The target is a DUF4176 domain-containing protein from Listeria.

Target sequence: MLLSVGSVVYLNEGRVKIVIMTRYPLVEAENKKMYFDYMGSKFPEGLDPKQTIYFNEENIDSVVFEGYQDEEEKRYQVVLQELVKNSEYEKGAVSSILRT

Starting nanobody, numbered sequentially along the chain: QVQLQESGGGLVQAGGSLRLSCAASGFVSRIDRTGWYRQAPGKEREFVAAIRKDGITRYADSVKGRFTISRDNAKNTVYLQMNSLKPEDTAVYYCAATEVTKSGLRIYWGQGTQVTVSS

Predicted starting complex, target first:
């Protein structure tokens, strides 16, 4: 189960809070599409379309705040699980991006 | 931490040439690769070319032989030389720089520069 939109985290070795904006983002690097668990932006500034960070659950050091959740979010978590399970894309990892 | 500024876009006749520039500022030593992407109206953004820190280049099949990516490390600028331009090359061209960290992938984007190729 992924953190909800609006959740605030610290990443490993990160000194700045990150607010989660997107789950299951698709990233195109060169001729290859991949997905990550999250895309986020600096807190408190919020979305900066010129600078985004993509990361996975294992990259989260701590959760400062869990975002809003209701029945719609619970239903969407089921959609997210299906997207990940059936994804035609490779999950992004630091080492795989450096090779390409 | 890294800011990118594209320049060199414009209107050109088919068969012509343009050179795009992507100037990077800030903590540029952390950039692992820089590339060009383009988006035509009604289409998804697509990869064009990239240059890695070690100098290795890659190109989309649609531009091989016509486009050349290069880097001037003294100016922290990456260039895209576009030759033999076709109307299908019309798009907004975006520069992107990738920083790979232990905590994830950071992508920095420029604002884009319009390239229009008339027949």
């Amino acid at each position: 189960m992924l953190l909800s939109v609006g959740s605030v985290v610290y990443l490993n070795e990160g000194r700045v809070k990150i607010v989660i904006m997107t789950r299951y983002p698709l990233v195109e690097a060169e001729n290859k599409k991949m997905y990550f668990d999250y895309m986020g932006s600096k807190f408190p500034e919020g979305l900066d379309p010129k600078q985004t960070i993509y990361f996975n659950e294992e990259n989260i050091d701590s959760v400062v705040f869990e975002g809003y959740q209701d029945e719609e979010e619970k239903r969407y978590q089921v959609v997210l699980q299906e997207l990940v399970k059936n994804s035609e894309y490779e999950k992004g990892a630091v080492s795989s991006i450096l090779r390409t | 931490q890294v800011q990118l500024q594209e320049s060199g876009g414009g209107l050109v006749q088919a068969g012509g040439s343009l050179r795009l520039s992507c100037a990077a500022s800030g903590f540029v030593s952390r950039i692992d690769r820089t590339g060009w992407y383009r988006q035509a109206p009604g289409k998804e953004r697509e990869f064009v070319a990239a240059i890695r820190k070690d100098g290795i280049t890659r190109y989309a099949d649609s531009v091989k032989g016509r486009f050349t990516i290069s880097r001037d490390n003294a100016k922290n600028t990456v260039y895209l030389q576009m030759n033999s331009l076709k109307p299908e090359d019309t798009a907004v061209y975006y520069c992107a720089a990738t920083e790979v960290t232990k905590s994830g992938l950071r992508i920095y984007w420029g604002q884009g520069t319009q390239v229009t190729v008339s027949s």

Every structure and binding effect described here is a computed prediction, not a measurement.

## Variant 1: Tyr108

Is glutamine in place of the binder's Tyr108 expected to enhance or reduce affinity? It is expected to reduce it. This CDR3 tyrosine rests against target Gln51, and the variant has no reliably modelled binding position. The ring may offer a flat surface that flexible glutamine lacks. The starting design remains the parent sequence, the best so far and the basis for the next variant.

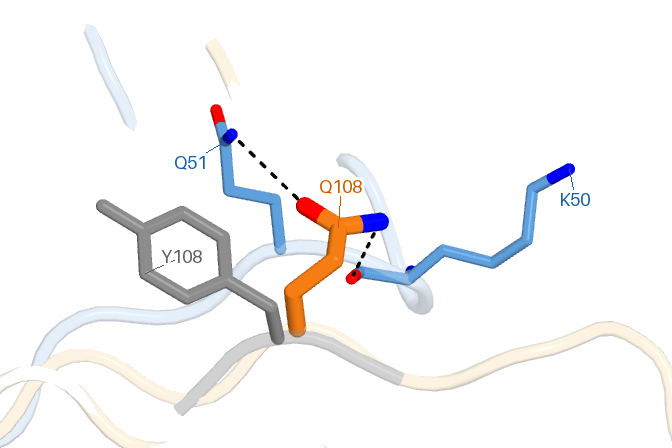
Glutamine (orange) in place of Tyr108 (gray), with target Lys50 and Gln51 (blue). Throughout, dashed lines are the polar contacts of just the one model drawn; some don't hold up in repeat predictions, and the text doesn't count them.

## Variant 2: Arg58

Is the variant with lysine in place of Arg58 predicted to bind more strongly? No, it appears to bind more weakly. In CDR2, Arg58 forms a salt bridge with target Glu30, while with lysine the complex becomes uncertain. Both are positive, so side-chain shape may matter more here than charge alone.

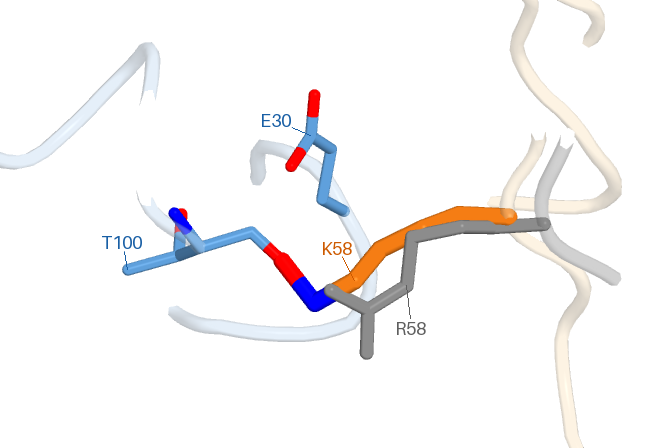
Lysine in place of Arg58, with target Glu30 and Thr100.

## Variant 3: Lys102 and Leu105

If the parent sequence acquires alanine in place of Lys102 and aspartate in place of Leu105, which way does predicted binding move? Downward, most likely. In CDR3, Lys102 pairs with target Glu13 and hydrogen-bonds through its backbone to target Asn59. Leu105 lies against target Phe36 and Ile97 and shares a backbone hydrogen bond with target Tyr54. The variant finds no dependable fit. A negative charge in that hydrophobic patch is a plausible cause, but neither mutation is tested alone.

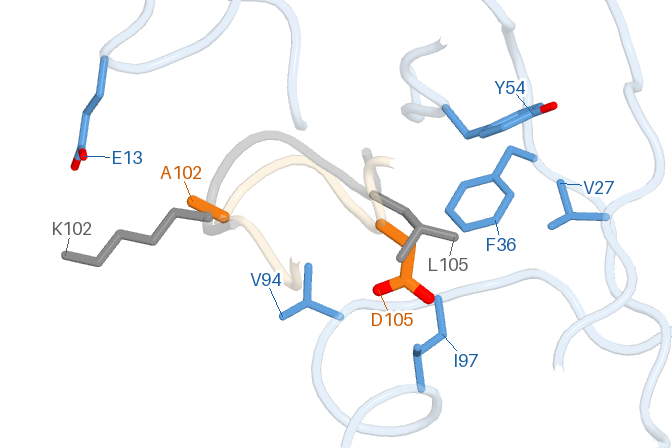
Aspartate in place of Leu105 and alanine in place of Lys102, overlaid on the parent's pose, with target Glu13, Phe36, Tyr54 and Ile97.

## Variant 4: Val100

Is the variant with methionine in place of Val100 a stronger binder? No, it is predicted to be weaker. This CDR3 valine nestles against Val94, Ile97 and Leu98 on a target helix. The variant cannot be placed with confidence, and the helix may suit a compact, branched side chain better than a long, flexible one.

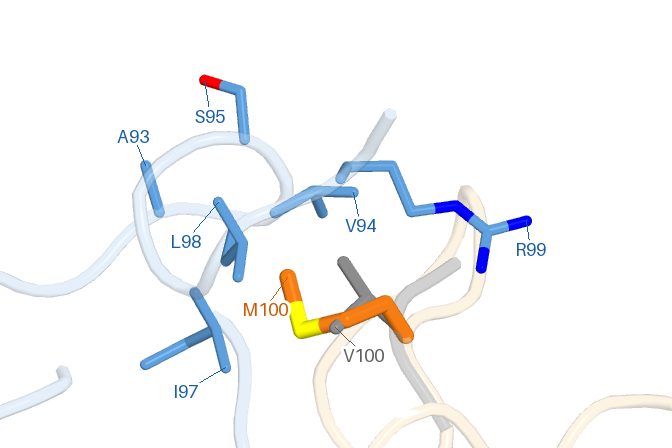
Methionine in place of Val100, with target Val94, Ile97 and Leu98.

## Variant 5: Asp32 and Ile107

Is the variant with glycine in place of Asp32 and leucine in place of Ile107 going to bind worse? Yes, the prediction is worse. Asp32 in CDR1 only grazes target Leu98, whereas Ile107 in CDR3 pairs its backbone with target Thr52 and leans on target Tyr54. No convincing complex emerges for the variant. Glycine could loosen CDR1, or leucine's different branching could spoil the fit.

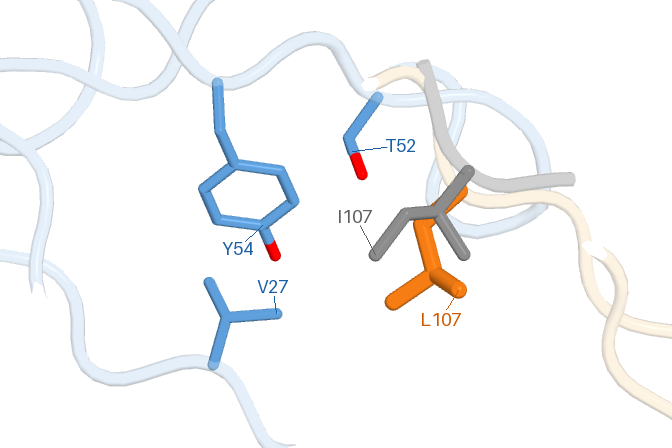
Leucine in place of Ile107, with target Val27, Thr52 and Tyr54.

## Variant 6: Arg58 and Ser103

Are lysine in place of the binder's Arg58 and isoleucine in place of its Ser103 expected to enhance or reduce affinity? The pair is expected to reduce it. Arg58 pairs with target Glu30, and Ser103 in CDR3 touches target Leu11 and hydrogen-bonds to the backbone of target Asn12. The variant's contacts are too uncertain to read. Since the lysine is already unfavorable alone, this says little about isoleucine.

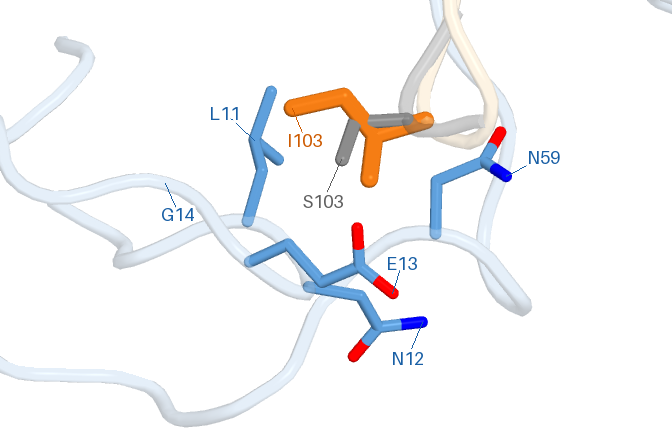
Isoleucine in place of Ser103, with target Leu11, Asn12 and Glu13.

## Variant 7: Gly104

Is the variant with tyrosine in place of Gly104 predicted to bind more strongly? Yes, it appears to bind far more strongly. With no side chain, this CDR3 glycine merely brushes target Tyr54, Phe55 and Val94. Tyrosine reaches target Leu11 and Ile53, and its ring probably covers hydrophobic surface that glycine leaves unused. That seems to outweigh two losses: the backbone bond from binder Lys102 to target Asn59, and the contact of binder Ser103 with target Leu11. This variant becomes the parent sequence.

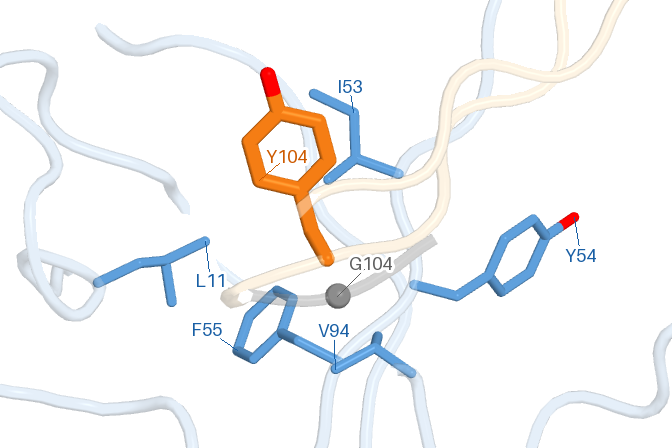
Tyrosine in place of Gly104, with target Leu11, Ile53, Tyr54, Phe55 and Val94.

## Variant 8: Arg106

If the parent sequence acquires tyrosine in place of Arg106, which way does predicted binding move? Most likely steeply downward. This CDR3 arginine lies on target Ile53, close to the like charge of target Lys42. Tyrosine removes that apparent repulsion and meets target Lys42, Gln51 and Ile53, while the binder's framework Phe47 loses contact with target Glu28. The local contacts do not explain so large a drop.

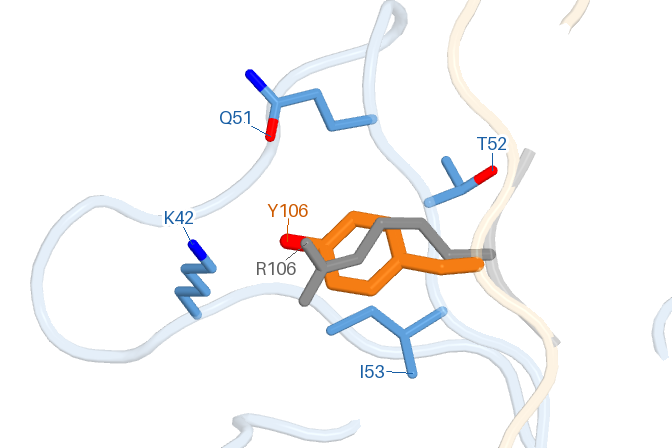
Tyrosine in place of Arg106, with target Lys42, Gln51 and Ile53.

## Variant 9: Ser103 and Tyr104

Is the variant with leucine in place of Ser103 and tryptophan in place of Tyr104 a stronger binder? No, it is modelled as weaker. Leucine touches target Asn12 but lacks serine's hydrogen bond to that residue's backbone. Tryptophan keeps the contacts with target Leu11 and Ile53 and adds target Asn12 and Val16. The missing bond, the extra bulk or both may be responsible.

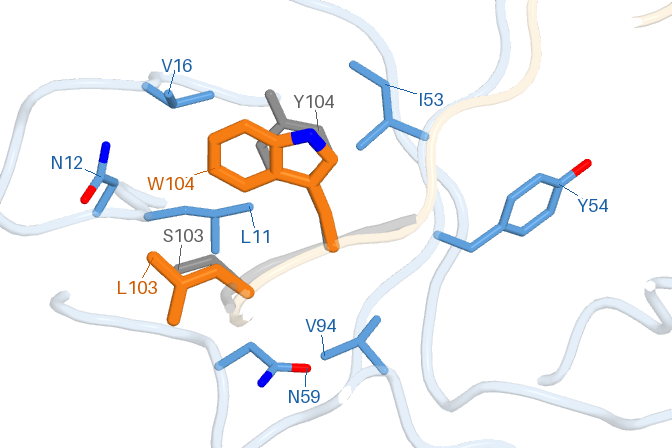
Tryptophan in place of Tyr104 and leucine in place of Ser103, with target Leu11, Asn12, Val16 and Ile53.

## Variant 10: Thr101

Is the variant with tyrosine in place of Thr101 going to bind worse? Yes, it is predicted to be far worse. This CDR3 threonine only skims target Val94 and Leu98, and tyrosine makes no lasting contact. Elsewhere, binder Val100, Lys102 and Arg106 gain contacts with target Val94, Glu13 and Gln51, respectively. These changes leave the drop unexplained, though threonine may help shape the loop.

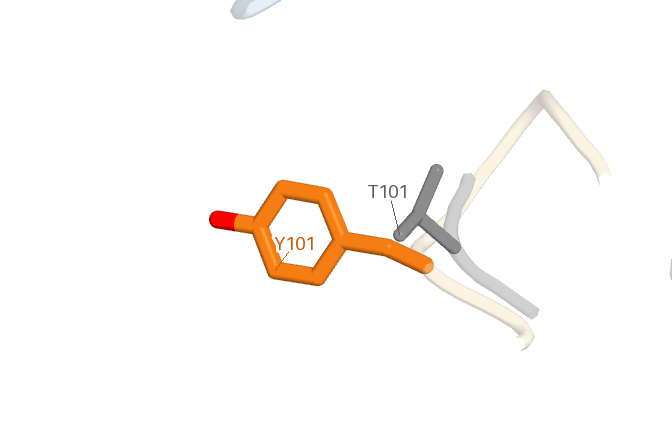
Tyrosine in place of Thr101, with no target residue near enough to draw.

## Variant 11: Arg52 and Tyr104

Are asparagine in place of the binder's Arg52 and phenylalanine in place of its Tyr104 expected to enhance or reduce affinity? They are expected to do neither. Arg52 in CDR2 rests on target Thr100 and hydrogen-bonds to its backbone, while asparagine hardly reaches it. Phenylalanine covers target Leu11 and Ile53 as tyrosine does. Unless the two effects cancel, neither that bond nor the tyrosine hydroxyl seems important. The parent sequence stays the same.

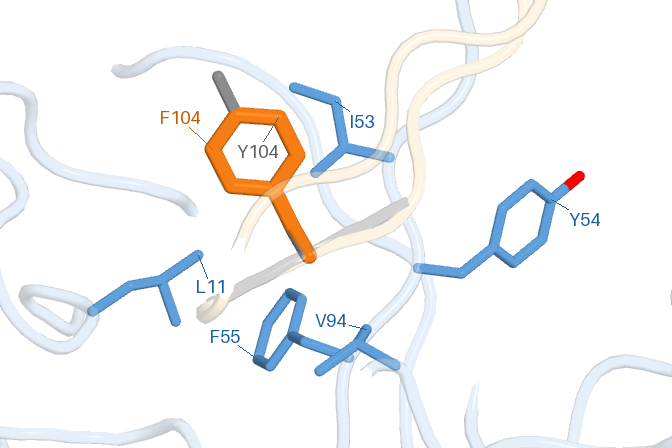
Phenylalanine in place of Tyr104, with target Leu11 and Ile53.

## Variant 12: Val100 and Leu105

Is the variant with arginine in place of Val100 and valine in place of Leu105 predicted to bind more strongly? No, it appears weaker. Arginine keeps contact with target Leu98 but trades target Ile97 for a hydrogen bond to the backbone of target Ser95. Val105 retains the backbone bond to target Tyr54, while its packing shifts from that residue to target Phe36, Val94 and Ile97. Binder Asp32 also settles against target Leu98, and binder Arg52 loses its bond to target Thr100. A long, charged side chain may suit the helix poorly, but either mutation could be responsible.

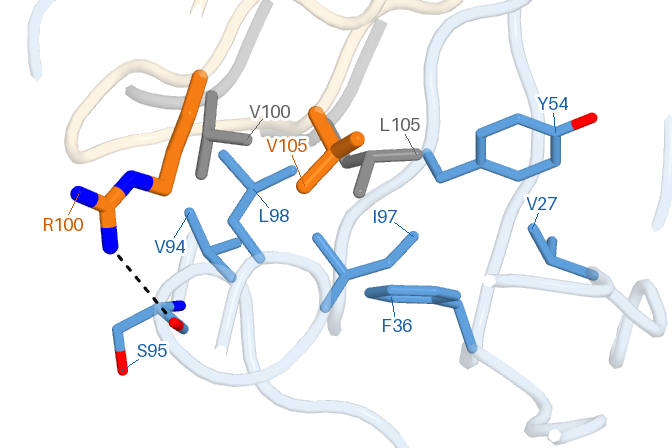
Valine in place of Leu105 and arginine in place of Val100, with target Phe36, Tyr54, Ser95, Ile97 and Leu98.

## Variant 13: Thr101

If the parent sequence acquires valine in place of Thr101, which way does predicted binding move? Probably downward. Threonine brushes target Val94 and Leu98, and valine brushes only the former. Such faint contacts explain little. The side chains are similar in shape, which suggests a role for threonine's hydroxyl, perhaps within CDR3 itself.

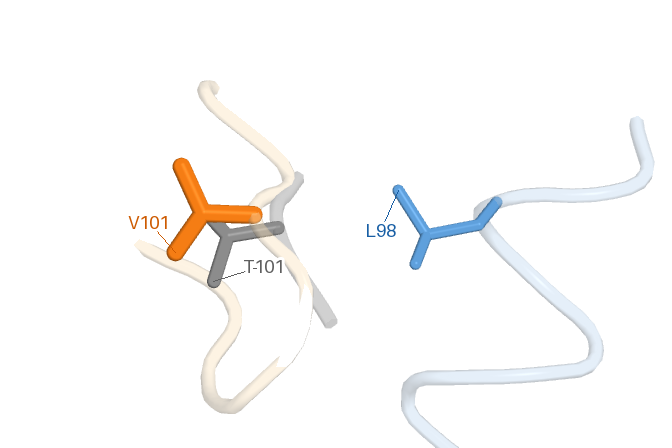
Valine in place of Thr101, with target Leu98.

## Variant 14: Ile107 and Tyr108

Is the variant with alanine in place of Ile107 and histidine in place of Tyr108 a stronger binder? No, it is predicted to be much weaker. Alanine keeps the backbone bond to target Thr52 but no longer reaches target Tyr54. Histidine, like tyrosine, touches target Gln51. Binder Arg33 and Phe47 also lose their packing against target Glu30 and Glu28, respectively. Lost hydrophobic contact at position 107 is a plausible cause, though histidine may contribute.

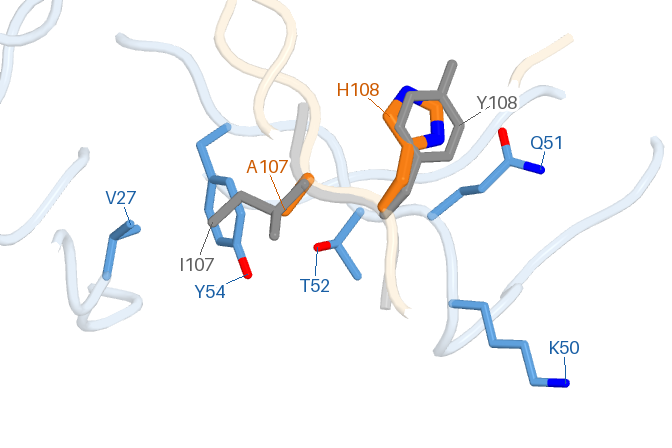
Alanine in place of Ile107 and histidine in place of Tyr108, with target Gln51, Thr52 and Tyr54.

## Variant 15: Arg58 and Lys102

Is the variant with glutamine in place of Arg58 and valine in place of Lys102 going to bind worse? Yes, computed binding is worse. Glutamine gives up the salt bridge to target Glu30, instead bonding to its backbone and resting against it and target Asn31. Valine, like lysine, only skims target Glu13, Asn59 and Val94. Binder Arg106 gains contact with target Gln51, while binder Arg52 loses its bond to target Thr100. Glutamine's contacts may not repay the lost bridge, but its effect cannot be separated from valine's.

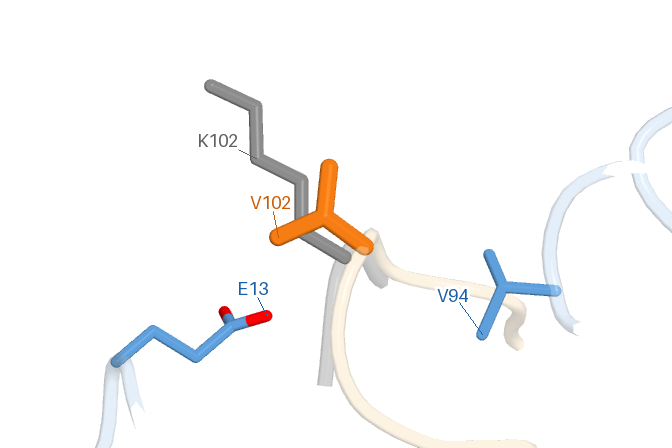
Valine in place of Lys102, with target Glu13 and Val94.

## Variant 16: Arg33 and Arg58

Are alanine in place of the binder's Arg33 and tyrosine in place of its Arg58 expected to enhance or reduce affinity? Together they are expected to enhance it. Both arginines form salt bridges with target Glu30, and Arg33 in CDR1 also hydrogen-bonds to target Thr100. Alanine makes no persistent contact, while tyrosine lies against Glu30. New hydrogen bonds join the backbone of binder Tyr59 to target Asn31, and binder Trp109 to target Thr52. The pair may let the binder seat better, though neither mutation can be credited alone. Both join Tyr104 in the parent sequence.

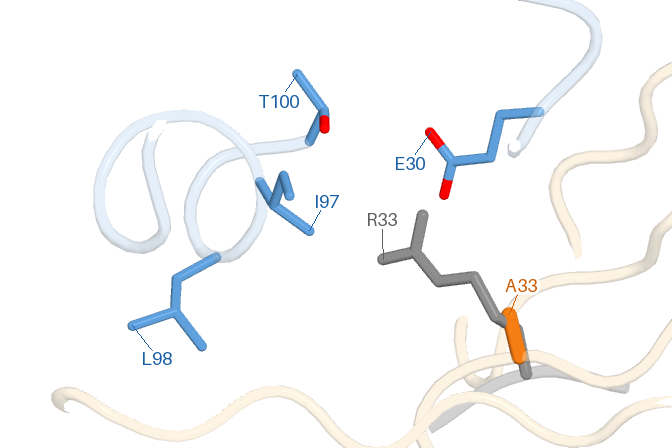
Alanine in place of Arg33, with target Glu30, Ile97, Leu98 and Thr100.

## Variant 17: Tyr104

Is the variant with phenylalanine in place of Tyr104 predicted to bind more strongly? No, it appears comparable. Either ring sits against target Leu11 and Ile53. Tested alone, this mutation suggests that the ring does the work and the hydroxyl adds little. The parent sequence keeps tyrosine.

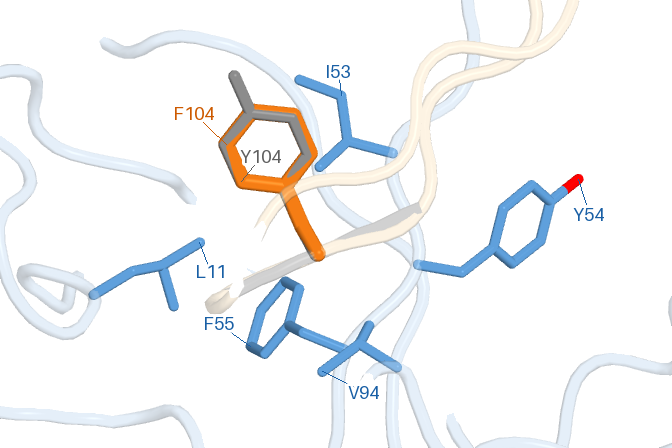
Phenylalanine in place of Tyr104, with target Leu11, Ile53 and Phe55.

## Variant 18: Lys102 and Ser103

If the parent sequence acquires tyrosine in place of Lys102 and glutamine in place of Ser103, which way does predicted binding move? Downward, most likely. Lys102 makes only glancing contacts, whereas Tyr102 bonds through its backbone to target Asn59. Glutamine preserves serine's bond to the backbone of target Asn12 and adds packing there. These contacts do not account for the decline.

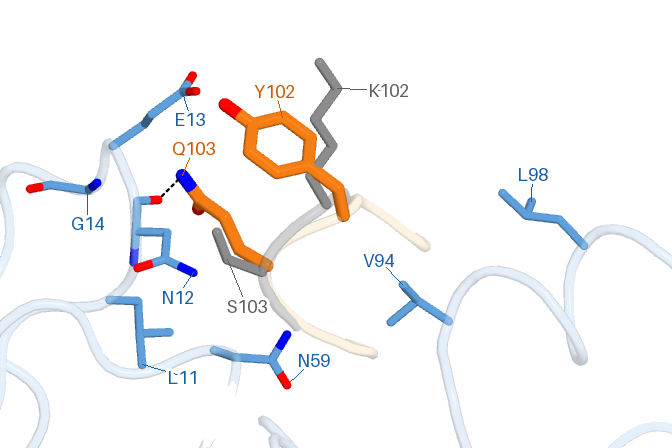
Glutamine in place of Ser103 and tyrosine in place of Lys102, with target Asn12, Glu13 and Asn59.

## What this target wants

Variant 16 is the best overall. It differs from the start by Ala33, Tyr58 and Tyr104, has a confidently modelled interface, and is predicted to bind far better.

Final sequence: QVQLQESGGGLVQAGGSLRLSCAASGFVSRIDATGWYRQAPGKEREFVAAIRKDGITYYADSVKGRFTISRDNAKNTVYLQMNSLKPEDTAVYYCAATEVTKSYLRIYWGQGTQVTVSS

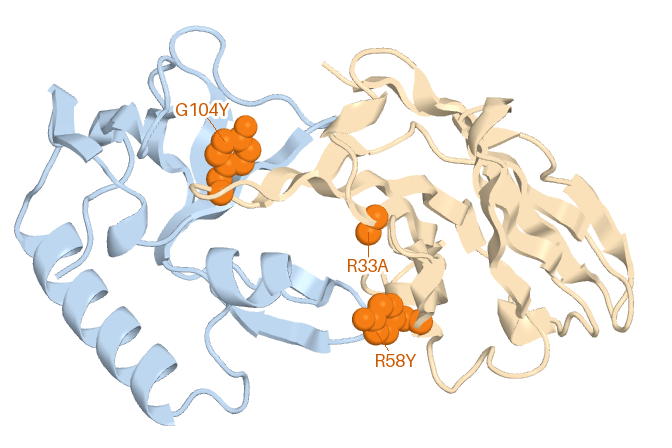
The final complex, with the target pale blue, the binder pale orange and the side chains that differ from the start as orange spheres.

CDR3 and the adjoining framework carry most of the interface, with binder Leu105, Ile107 and Trp109 pairing backbones with target Tyr54, Thr52 and Lys50. The predictions most clearly favor tyrosine or phenylalanine at binder position 104, against target Leu11 and Ile53. They also favor keeping the binder's compact Val100 beside the target helix, along with its small, polar Thr101, long, charged Arg106 and aromatic Tyr108. Paired mutations give less direct support for the binder's Lys102, small, hydrogen-bonding Ser103, and hydrophobic Leu105 and Ile107. Near target Glu30, binder Ala33 and Tyr58 together are preferred to two salt-bridging arginines.

In the binder, the predictions disfavor glycine at 104, long side chains at 100, tyrosine or valine at 101, tyrosine at 106, glutamine at 108 and lysine at 58. Less certainly, they argue against a negative charge at 105 or a shortened side chain at 107. Extra contacts alone are a poor guide, since several variants gain them and are still predicted to bind more weakly.